# A nanobody against bacterial Cas2: sixteen residues' neighbourhood and the changes made there

## The target and its site

The target was the CRISPR-associated endoribonuclease Cas2 from bacteria, a small protein that works with Cas1 when new spacers are added to a CRISPR array. The sequence used may be one domain of it.

Target sequence (Cas2): MQVLVIYDVENDRIRSKVANACKDYGLQRIQFSAFRGDLSANRMEELFFRLKKILGVDKGNIQMYPMCEKDLKQARGTES

The site combined a greasy patch (Leu4, Ile6, Ile30, Leu72), polar residues (Asn61, Gln63, Tyr65) and acidic ones (Asp8, Glu69, Glu79). The binder was a nanobody, numbered sequentially along its chain.

Starting binder sequence: EVQLVESGGGLVQAGGSLRLSCVASGIDVEKRAIAWYRQPPGNERDWVATIFRRNKVYADSVKGRFTVSRDNAKNTLYLQMNSLEPEDTATYYCWDFNTKIWGQGTLVTVSS

Predicted starting complex, target first:
Amino acid sequence: MQVLVIYDVENDRIRSKVANACKDYGLQRIQFSAFRGDLSANRMEELFFRLKKILGVDKGNIQMYPMCEKDLKQARGTES
Amino acid sequence: EVQLVESGGGLVQAGGSLRLSCVASGIDVEKRAIAWYRQPPGNERDWVATIFRRNKVYADSVKGRFTVSRDNAKNTLYLQMNSLEPEDTATYYCWDFNTKIWGQGTLVTVSS
Repeated sequence: MQVLVIYDVENDRIRSKVANACKDYGLQRIQFSAFRGDLSANRMEELFFRLKKILGVDKGNIQMYPMCEKDLKQARGTES
Repeated sequence: EVQLVESGGGLVQAGGSLRLSCVASGIDVEKRAIAWYRQPPGNERDWVATIFRRNKVYADSVKGRFTVSRDNAKNTLYLQMNSLEPEDTATYYCWDFNTKIWGQGTLVTVSS
């Protein structure tokens, strides 16, 4: 399924780790803080847990959602 | 109670422009990831664009033609649609990521 990851993370080091995790899962950067690509439901969940751990308690917001309406209930977000 | 109300749809000729509005209540559009979707006749809703804080992202089919923006004072999102094509004909919806609320939609018809 086509998945969008969009984020606003203040710390530069943490922001780079978020970007690198997205790249590790084969997502393509489409904006400064946005990535897009094809993921299975399991891979989307794995990436989300990795992004949540990367953000930890640092100030930021990460949103991850499928682009098709039928998959939208699988959308996830984390904020700290 | 969260509400999203789309407006600004109508009939426009190919090559024309139209600006849609999405007025929000019960949420702060400045702090939310909100997306525009469109539903062509007889099809599912397709993603068009998302605005989240400083980030604006677009579907490939509209990139360069559509621009999403926000007016925080009016708690309103806009979708500026330029160089419209018949395949842009659809009902356009706002979607709030957190509440999973849709607006009621506004119809855009692009004639050739």

In its CDR2, Phe52 lay against target Ile6, Tyr7, Asn61 and Gln63, and Arg53 formed salt bridges with target Asp8 and Glu79. In CDR3, Phe97 packed against target Tyr65. From the framework, Arg45 paired with target Glu69, while Tyr37 hydrogen-bonded to the backbone of target Met67. All structures and all changes in binding described here were computed, and none was confirmed by measurement.

## 1. Mutant A33P/N55E

This mutant changed Ala33 in CDR1 to Pro and Asn55 in CDR2 to Glu. Predicted affinity increased, and it became the working design. Ala33 had only grazed target Gln63, whereas Pro33 packed against it. Asn55 had hydrogen-bonded to the backbone of target Tyr7; Glu55 bonded instead to the backbone of target Ser33 and kept its contact with Ile6. The longer acidic side chain probably suited this edge of the site, but the two changes were not separated.

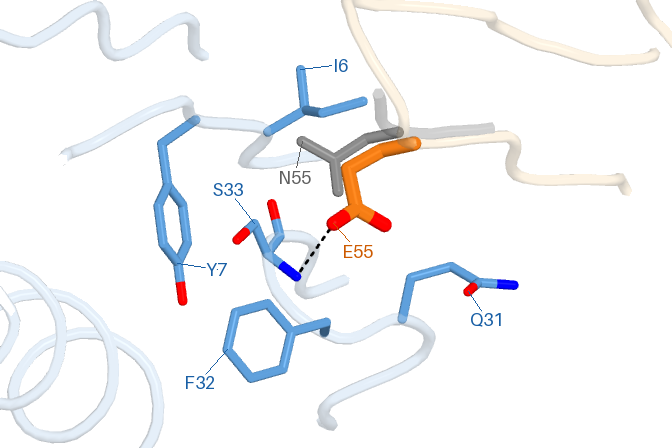
Close-up of N55E, with the old side chain in gray, the new one in orange and target residues Ile6, Tyr7, Gln31, Phe32 and Ser33 in blue. In every panel, a dashed line is a polar contact in that particular model; some don't hold up in repeat predictions, and the text doesn't count them.

## 2. Mutant K56R/F97Y/N98Q

Here Lys56 in CDR2 became Arg, and in CDR3 Phe97 became Tyr and Asn98 became Gln. Predicted binding was essentially unchanged, so the working design stayed as it was. Residue 56 used its backbone to bond to target Gln31, and did so with either side chain. Residue 98 had no lasting contact before or after. Tyr97 exchanged Phe97's packing on target Tyr65 and Leu72 for a hydrogen bond to Gln63 and packing on Gln63 and Ala75, a trade that may have roughly balanced.

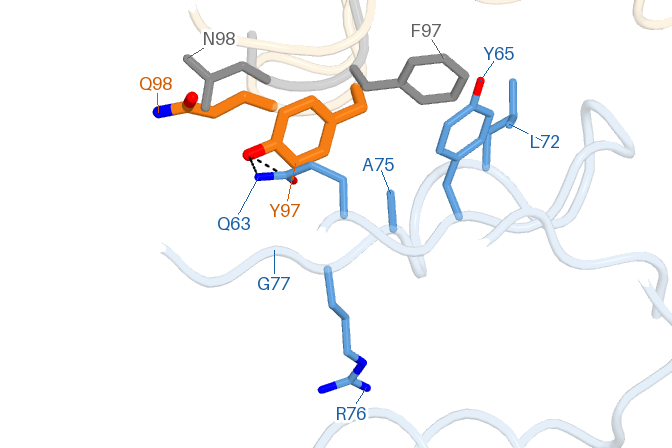
Close-up of F97Y and N98Q with target residues Gln63, Tyr65, Leu72, Ala75, Arg76 and Gly77.

## 3. Mutant R32N/E55D/A59K

Three changes were combined: Arg32 in CDR1 to Asn, and Glu55 and Ala59 in CDR2 to Asp and Lys. The mutant ranked far lower and was not carried forward. The model no longer placed the complex with confidence, so its new contacts could not be read. In the working design, Arg32 brushed target Asn61, Glu55 held Ile6 and Ser33, and Ala59 sat beside Arg36. A lysine next to target Arg36 would bring like charges together, a plausible part of the loss, though no single change could be blamed.

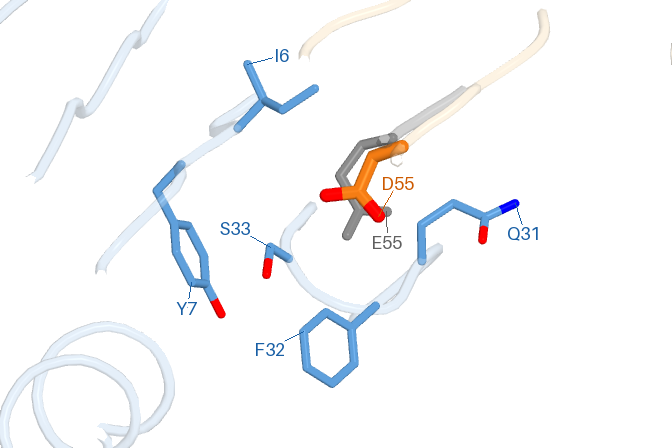
Close-up of E55D with target residues Ile6, Tyr7, Gln31, Phe32 and Ser33.

## 4. Mutant R32Q

Arg32 in CDR1 was changed to Gln, alone. Predicted affinity stayed about the same, and the working design was kept. Arg32 had made only slight contact with target Asn61, and Gln32 made none that lasted. So little was at stake at this position that losing the positive charge probably cost nothing noticeable.

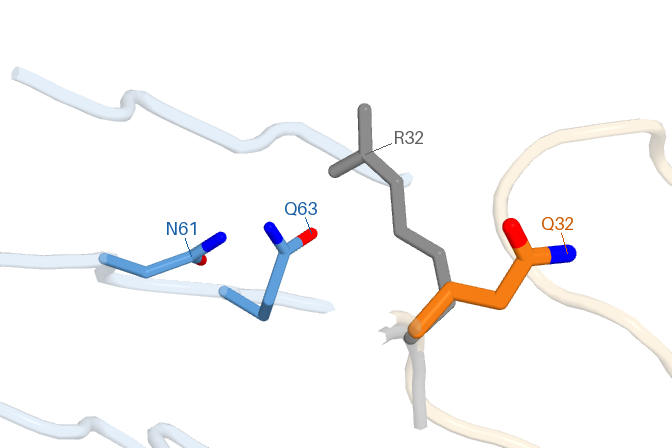
Close-up of R32Q with target residues Asn61 and Gln63.

## 5. Mutant P33K/K100R

Pro33 in CDR1 became Lys, and Lys100 in CDR3 became Arg. This was expected to be a much weaker binder, and the working design stood. Pro33 had packed on target Gln63 and Lys100 on target Lys73, but the mutant gave no dependable pose in which to follow either. Since Arg100 kept its positive charge, the new charge at position 33 was the more drastic alteration and perhaps the more harmful; the pair was never split.

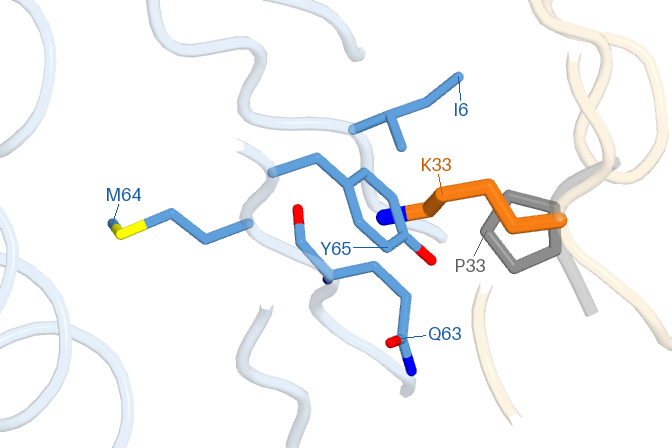
Close-up of P33K, laid onto the earlier design's pose, with target residues Ile6, Gln63, Met64 and Tyr65.

## 6. Mutant P33T/K56R/N98Q

Pro33 became Thr, together with Lys56 to Arg and Asn98 to Gln. The mutant ranked higher and became the working design. Thr33 replaced Pro33's packing on target Gln63 with a hydrogen bond to it. Arg56 kept the backbone bond to target Gln31, and Gln98 still lacked a lasting contact. Nearby, Trp95 gained packing on Tyr65, while Phe97 moved from Leu72 towards Gln63 and Ala75. A small polar side chain facing a polar glutamine is a reasonable explanation, although the three changes arrived together.

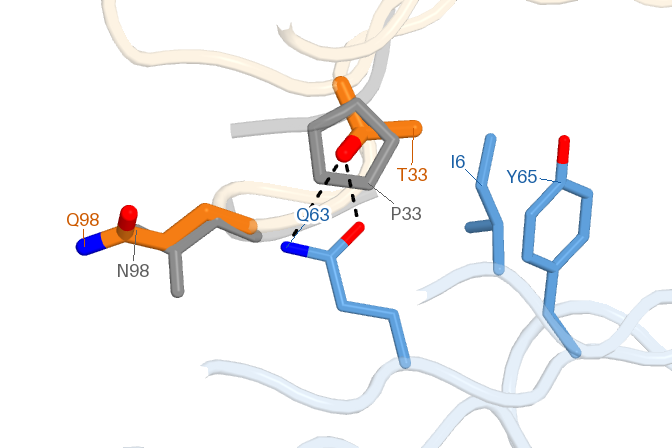
Close-up of P33T and N98Q with target residues Ile6, Gln63 and Tyr65.

## 7. Mutant V29F/R32H/F97Y

Val29 and Arg32 in CDR1 became Phe and His, and Phe97 in CDR3 became Tyr. Predicted binding was improved, and these changes were carried forward. Neither residue 29 nor residue 32 held a lasting target contact in either version. Phe97 had spread over target Gln63, Tyr65, Ala75, Arg76 and Gly77; Tyr97 packed on Tyr65 and Leu72 and hydrogen-bonded to the backbone of Pro66. Thr33 switched its hydrogen bond from Gln63 to Tyr65. Tyrosine's added hydroxyl may have helped, but F97Y had brought no gain in its earlier company, so the credit remained shared.

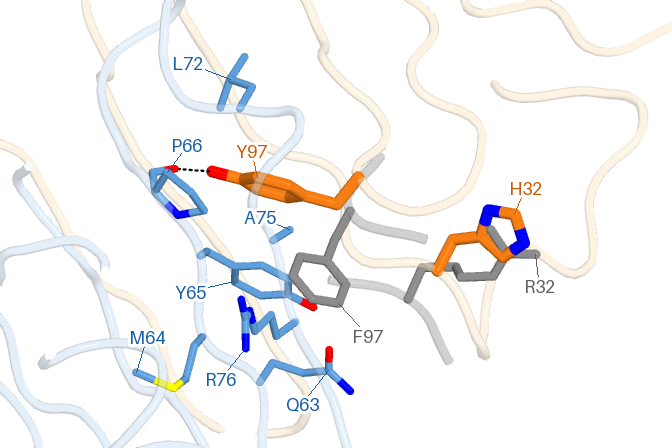
Close-up of F97Y and R32H with target residues Gln63, Met64, Tyr65, Pro66, Leu72, Ala75 and Arg76.

## 8. Mutant F52H/R53Q/R56A

In CDR2, Phe52 became His, Arg53 became Gln and Arg56 became Ala. Predicted affinity decreased sharply, and the working design was retained. His52 kept target Ile6 and bonded to Asn61, but lost the packing on Tyr7 and Gln63. Gln53 still hydrogen-bonded to target Asp8, without the salt bridges to Asp8 and Glu79. Ala56 preserved the backbone bond to Gln31. Glu55, itself unaltered, lost its hold on Ile6 and Ser33. Removing a positive charge that faced two acids probably contributed.

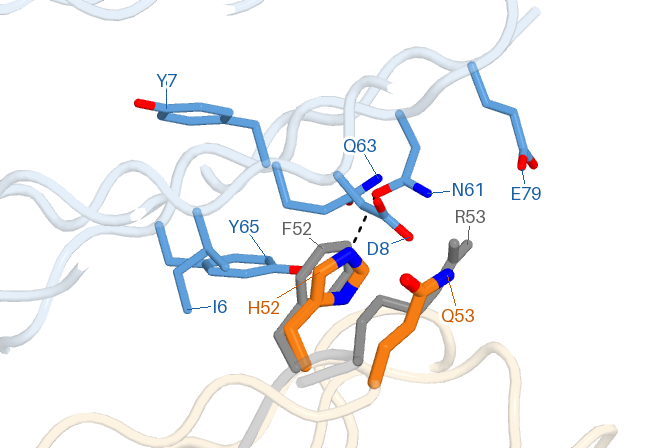
Close-up of F52H and R53Q with target residues Ile6, Tyr7, Asp8, Asn61, Gln63, Tyr65 and Glu79.

## 9. Mutant F52D/V57A/Y97K

Phe52 and Val57 in CDR2 became Asp and Ala, and Tyr97 in CDR3 became Lys. The mutant ranked far lower and was set aside. In the working design Phe52 covered target Ile6 and Tyr7, Val57 packed on Leu4, Ile30 and Gln31, and Tyr97 lay on Tyr65 and Leu72. No trustworthy pose survived the changes. Charged groups in place of two aromatic rings would be poorly matched to the greasy parts of the site, which likely explains much of the loss.

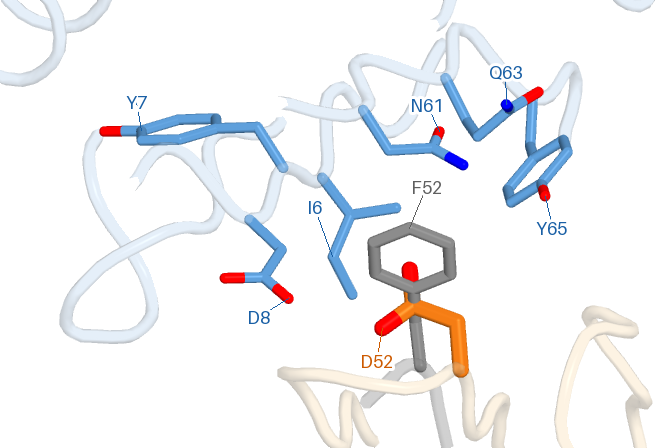
Close-up of F52D, laid onto the earlier design's pose, with target residues Ile6, Tyr7, Asp8, Asn61, Gln63 and Tyr65.

## 10. Mutant F52I/E55N

Phe52 became Ile and Glu55 became Asn, both in CDR2. It was expected to be a far weaker binder, and the working design did not change. Again the complex could not be modelled with confidence. Phe52's contacts with target Ile6, Tyr7, Asn61 and Gln63 were at risk, as was Glu55's bond to the backbone of Ser33. Isoleucine is greasy but has no aromatic ring, so it may have been a poor substitute; the part played by Asn55 could not be told apart.

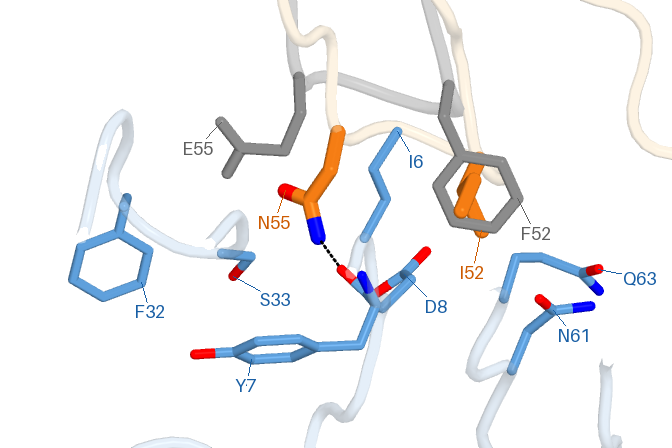
Close-up of F52I and E55N with target residues Ile6, Tyr7, Asp8, Phe32, Ser33, Asn61 and Gln63.

## 11. Mutant F52Y/R53K/E55S

Three CDR2 neighbours changed: Phe52 to Tyr, Arg53 to Lys and Glu55 to Ser. Predicted binding was greatly reduced, and the mutant was dropped. Tyr52 kept target Asn61 and Gln63, adding a hydrogen bond to Gln63, but no longer packed on Ile6 or Tyr7. Lys53 lost both salt bridges and only skimmed Asn61, while Ser55 lost the bond to Ser33. Positive charge alone evidently did not preserve Arg53's role in this model, though the combined loss cannot be divided.

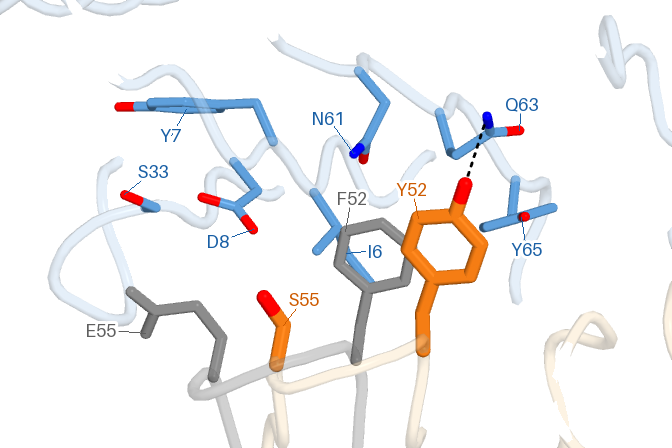
Close-up of F52Y and E55S with target residues Ile6, Tyr7, Asp8, Ser33, Asn61, Gln63 and Tyr65.

## 12. Mutant Y97P

Tyr97 in CDR3 was changed to Pro, alone. Predicted affinity fell steeply, and the working design was kept. Pro97 still packed on target Tyr65 but lost Leu72 and the hydrogen bond to the backbone of Pro66. Thr33 also lost its contacts with Tyr65. New contacts from Glu44 to target Lys70 did not make up the difference. Proline has neither an aromatic ring nor a hydroxyl, which fits the loss, and here the effect belonged to a single change.

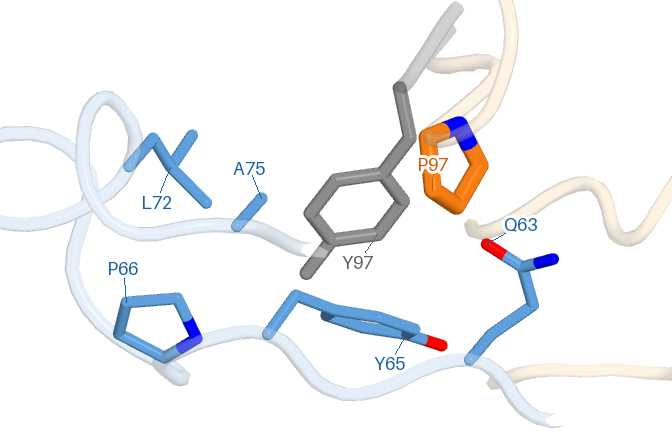
Close-up of Y97P with target residues Gln63, Tyr65, Pro66, Leu72 and Ala75.

## 13. Mutant E55S

Glu55 in CDR2 was changed to Ser, with nothing else altered. The mutant ranked clearly lower, and Glu55 stayed. Glu55 had packed on target Ile6, Phe32 and Ser33 and bonded to the backbone of Ser33; Ser55 merely touched Ile6 and Gln31. Arg53 gained packing on Asn61, which was not enough to compensate. Serine is probably too short to replace glutamate here.

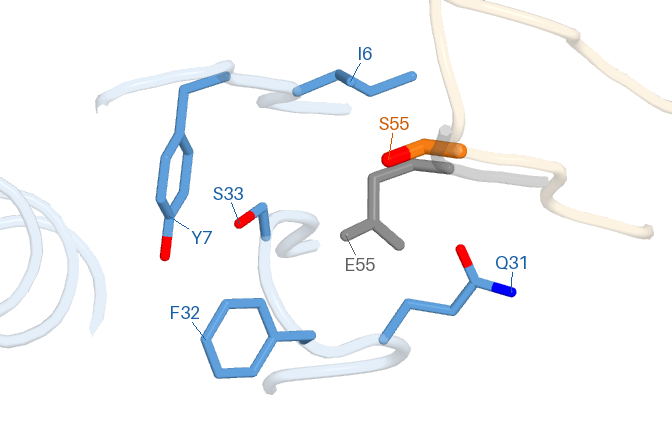
Close-up of E55S with target residues Ile6, Tyr7, Gln31, Phe32 and Ser33.

## 14. Mutant T99S

Thr99 in CDR3 was changed to Ser. Predicted affinity increased, and the mutant became the working design. Neither side chain held a lasting contact with the target, so the contacts do not explain the gain.

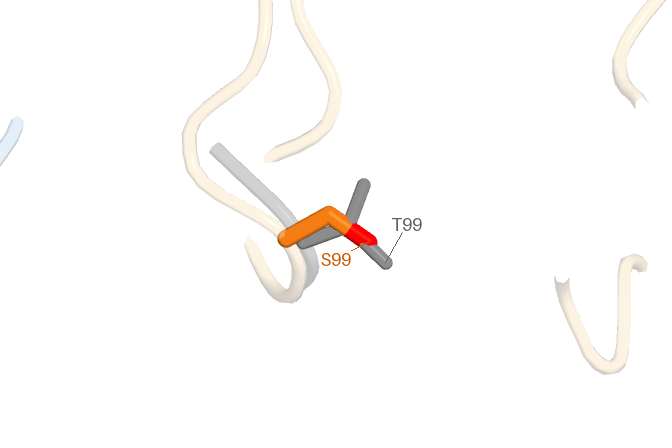
Close-up of T99S, where no target residue lies close enough to be drawn.

## 15. Mutant F52W/Y97E/K100Y

Phe52 in CDR2 became Trp, and in CDR3 Tyr97 became Glu and Lys100 became Tyr. Predicted binding was severely reduced, and the working design remained. Lys100 had packed on target Lys73 and bonded to its backbone, alongside the contacts of Phe52 and Tyr97 already described. None could be traced afterwards, for want of a reliable pose. Trp52 kept an aromatic ring but was bulkier, and Glu97 swapped a ring for a charge; either could have done harm.

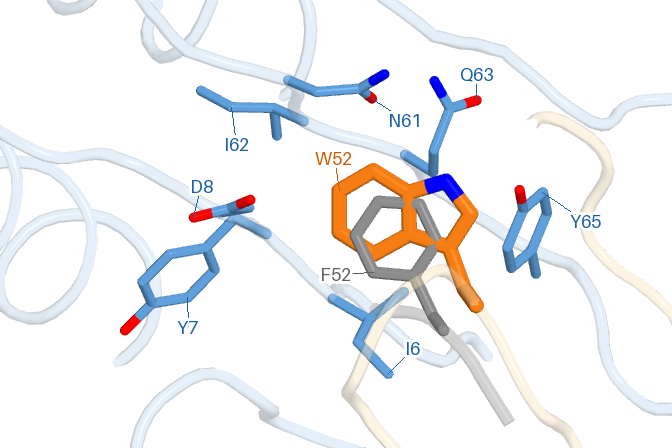
Close-up of F52W, laid onto the earlier design's pose, with target residues Ile6, Tyr7, Asp8, Asn61, Ile62, Gln63 and Tyr65.

## 16. Mutant F52G/R53N/E55I

In CDR2, Phe52 became Gly, Arg53 became Asn and Glu55 became Ile. The mutant ranked far lower and was not adopted. Gly52 and Asn53 held no lasting contact, so the packing around target Ile6 and the salt bridges to Asp8 and Glu79 both disappeared. Ile55 still packed on Ile6 but lost the bond to Ser33. The loss of both bulk and charge gives a likely, if joint, explanation.

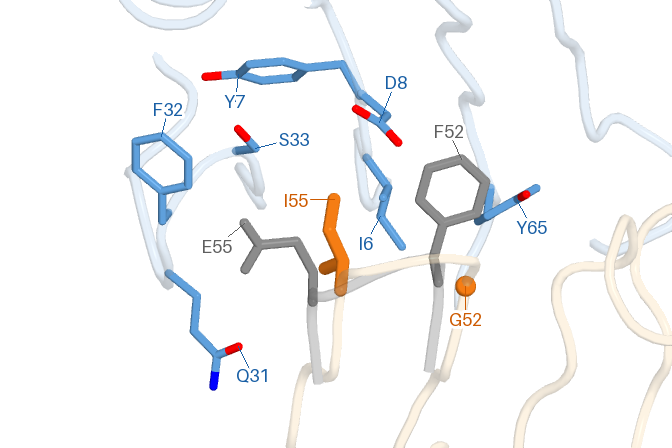
Close-up of E55I and F52G with target residues Ile6, Tyr7, Asp8, Gln31, Phe32, Ser33 and Tyr65.

## The final design

The best design overall was mutant 14, which ranked far higher than the starting binder in the predictions. It carried V29F, R32H, A33T, N55E, K56R, F97Y, N98Q and T99S.

Final binder sequence: EVQLVESGGGLVQAGGSLRLSCVASGIDFEKHTIAWYRQPPGNERDWVATIFRRERVYADSVKGRFTVSRDNAKNTLYLQMNSLEPEDTATYYCWDYQSKIWGQGTLVTVSS

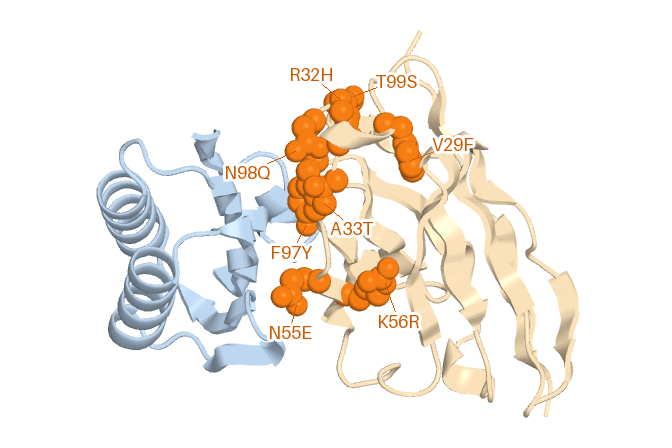
The whole final complex, with the target in pale blue, the binder in pale orange and the side chains that differ from the start as orange spheres.

## What this site wanted from a binder

The predictions favored an uncharged aromatic ring at position 97 against target Tyr65 and Leu72. Proline alone was costly there, and lysine and glutamate appeared only in mutants that failed badly. Position 55 favored glutamate, long enough to reach the backbone of target Ser33; serine alone was worse.

Phenylalanine at position 52 appeared to anchor CDR2 over target Ile6 and Tyr7. All six replacements fell in much weaker predicted binders, but always beside other changes, so its importance is likely rather than isolated. The same caution applies to Arg53, whose salt bridges met target Asp8 and Glu79. At position 33 a small polar threonine fitted well, and lysine coincided with a heavy loss.

Position 32 tolerated glutamine, and position 56 bonded to target Gln31 through its backbone whichever side chain it carried. The framework contacts of Tyr37, Arg45 and Trp47 were never tested by change. The predictions thus advise keeping the aromatic and charged anchors, and avoiding charge at position 97 or a short side chain at position 55. The gain from T99S is a reminder that contacts do not account for everything.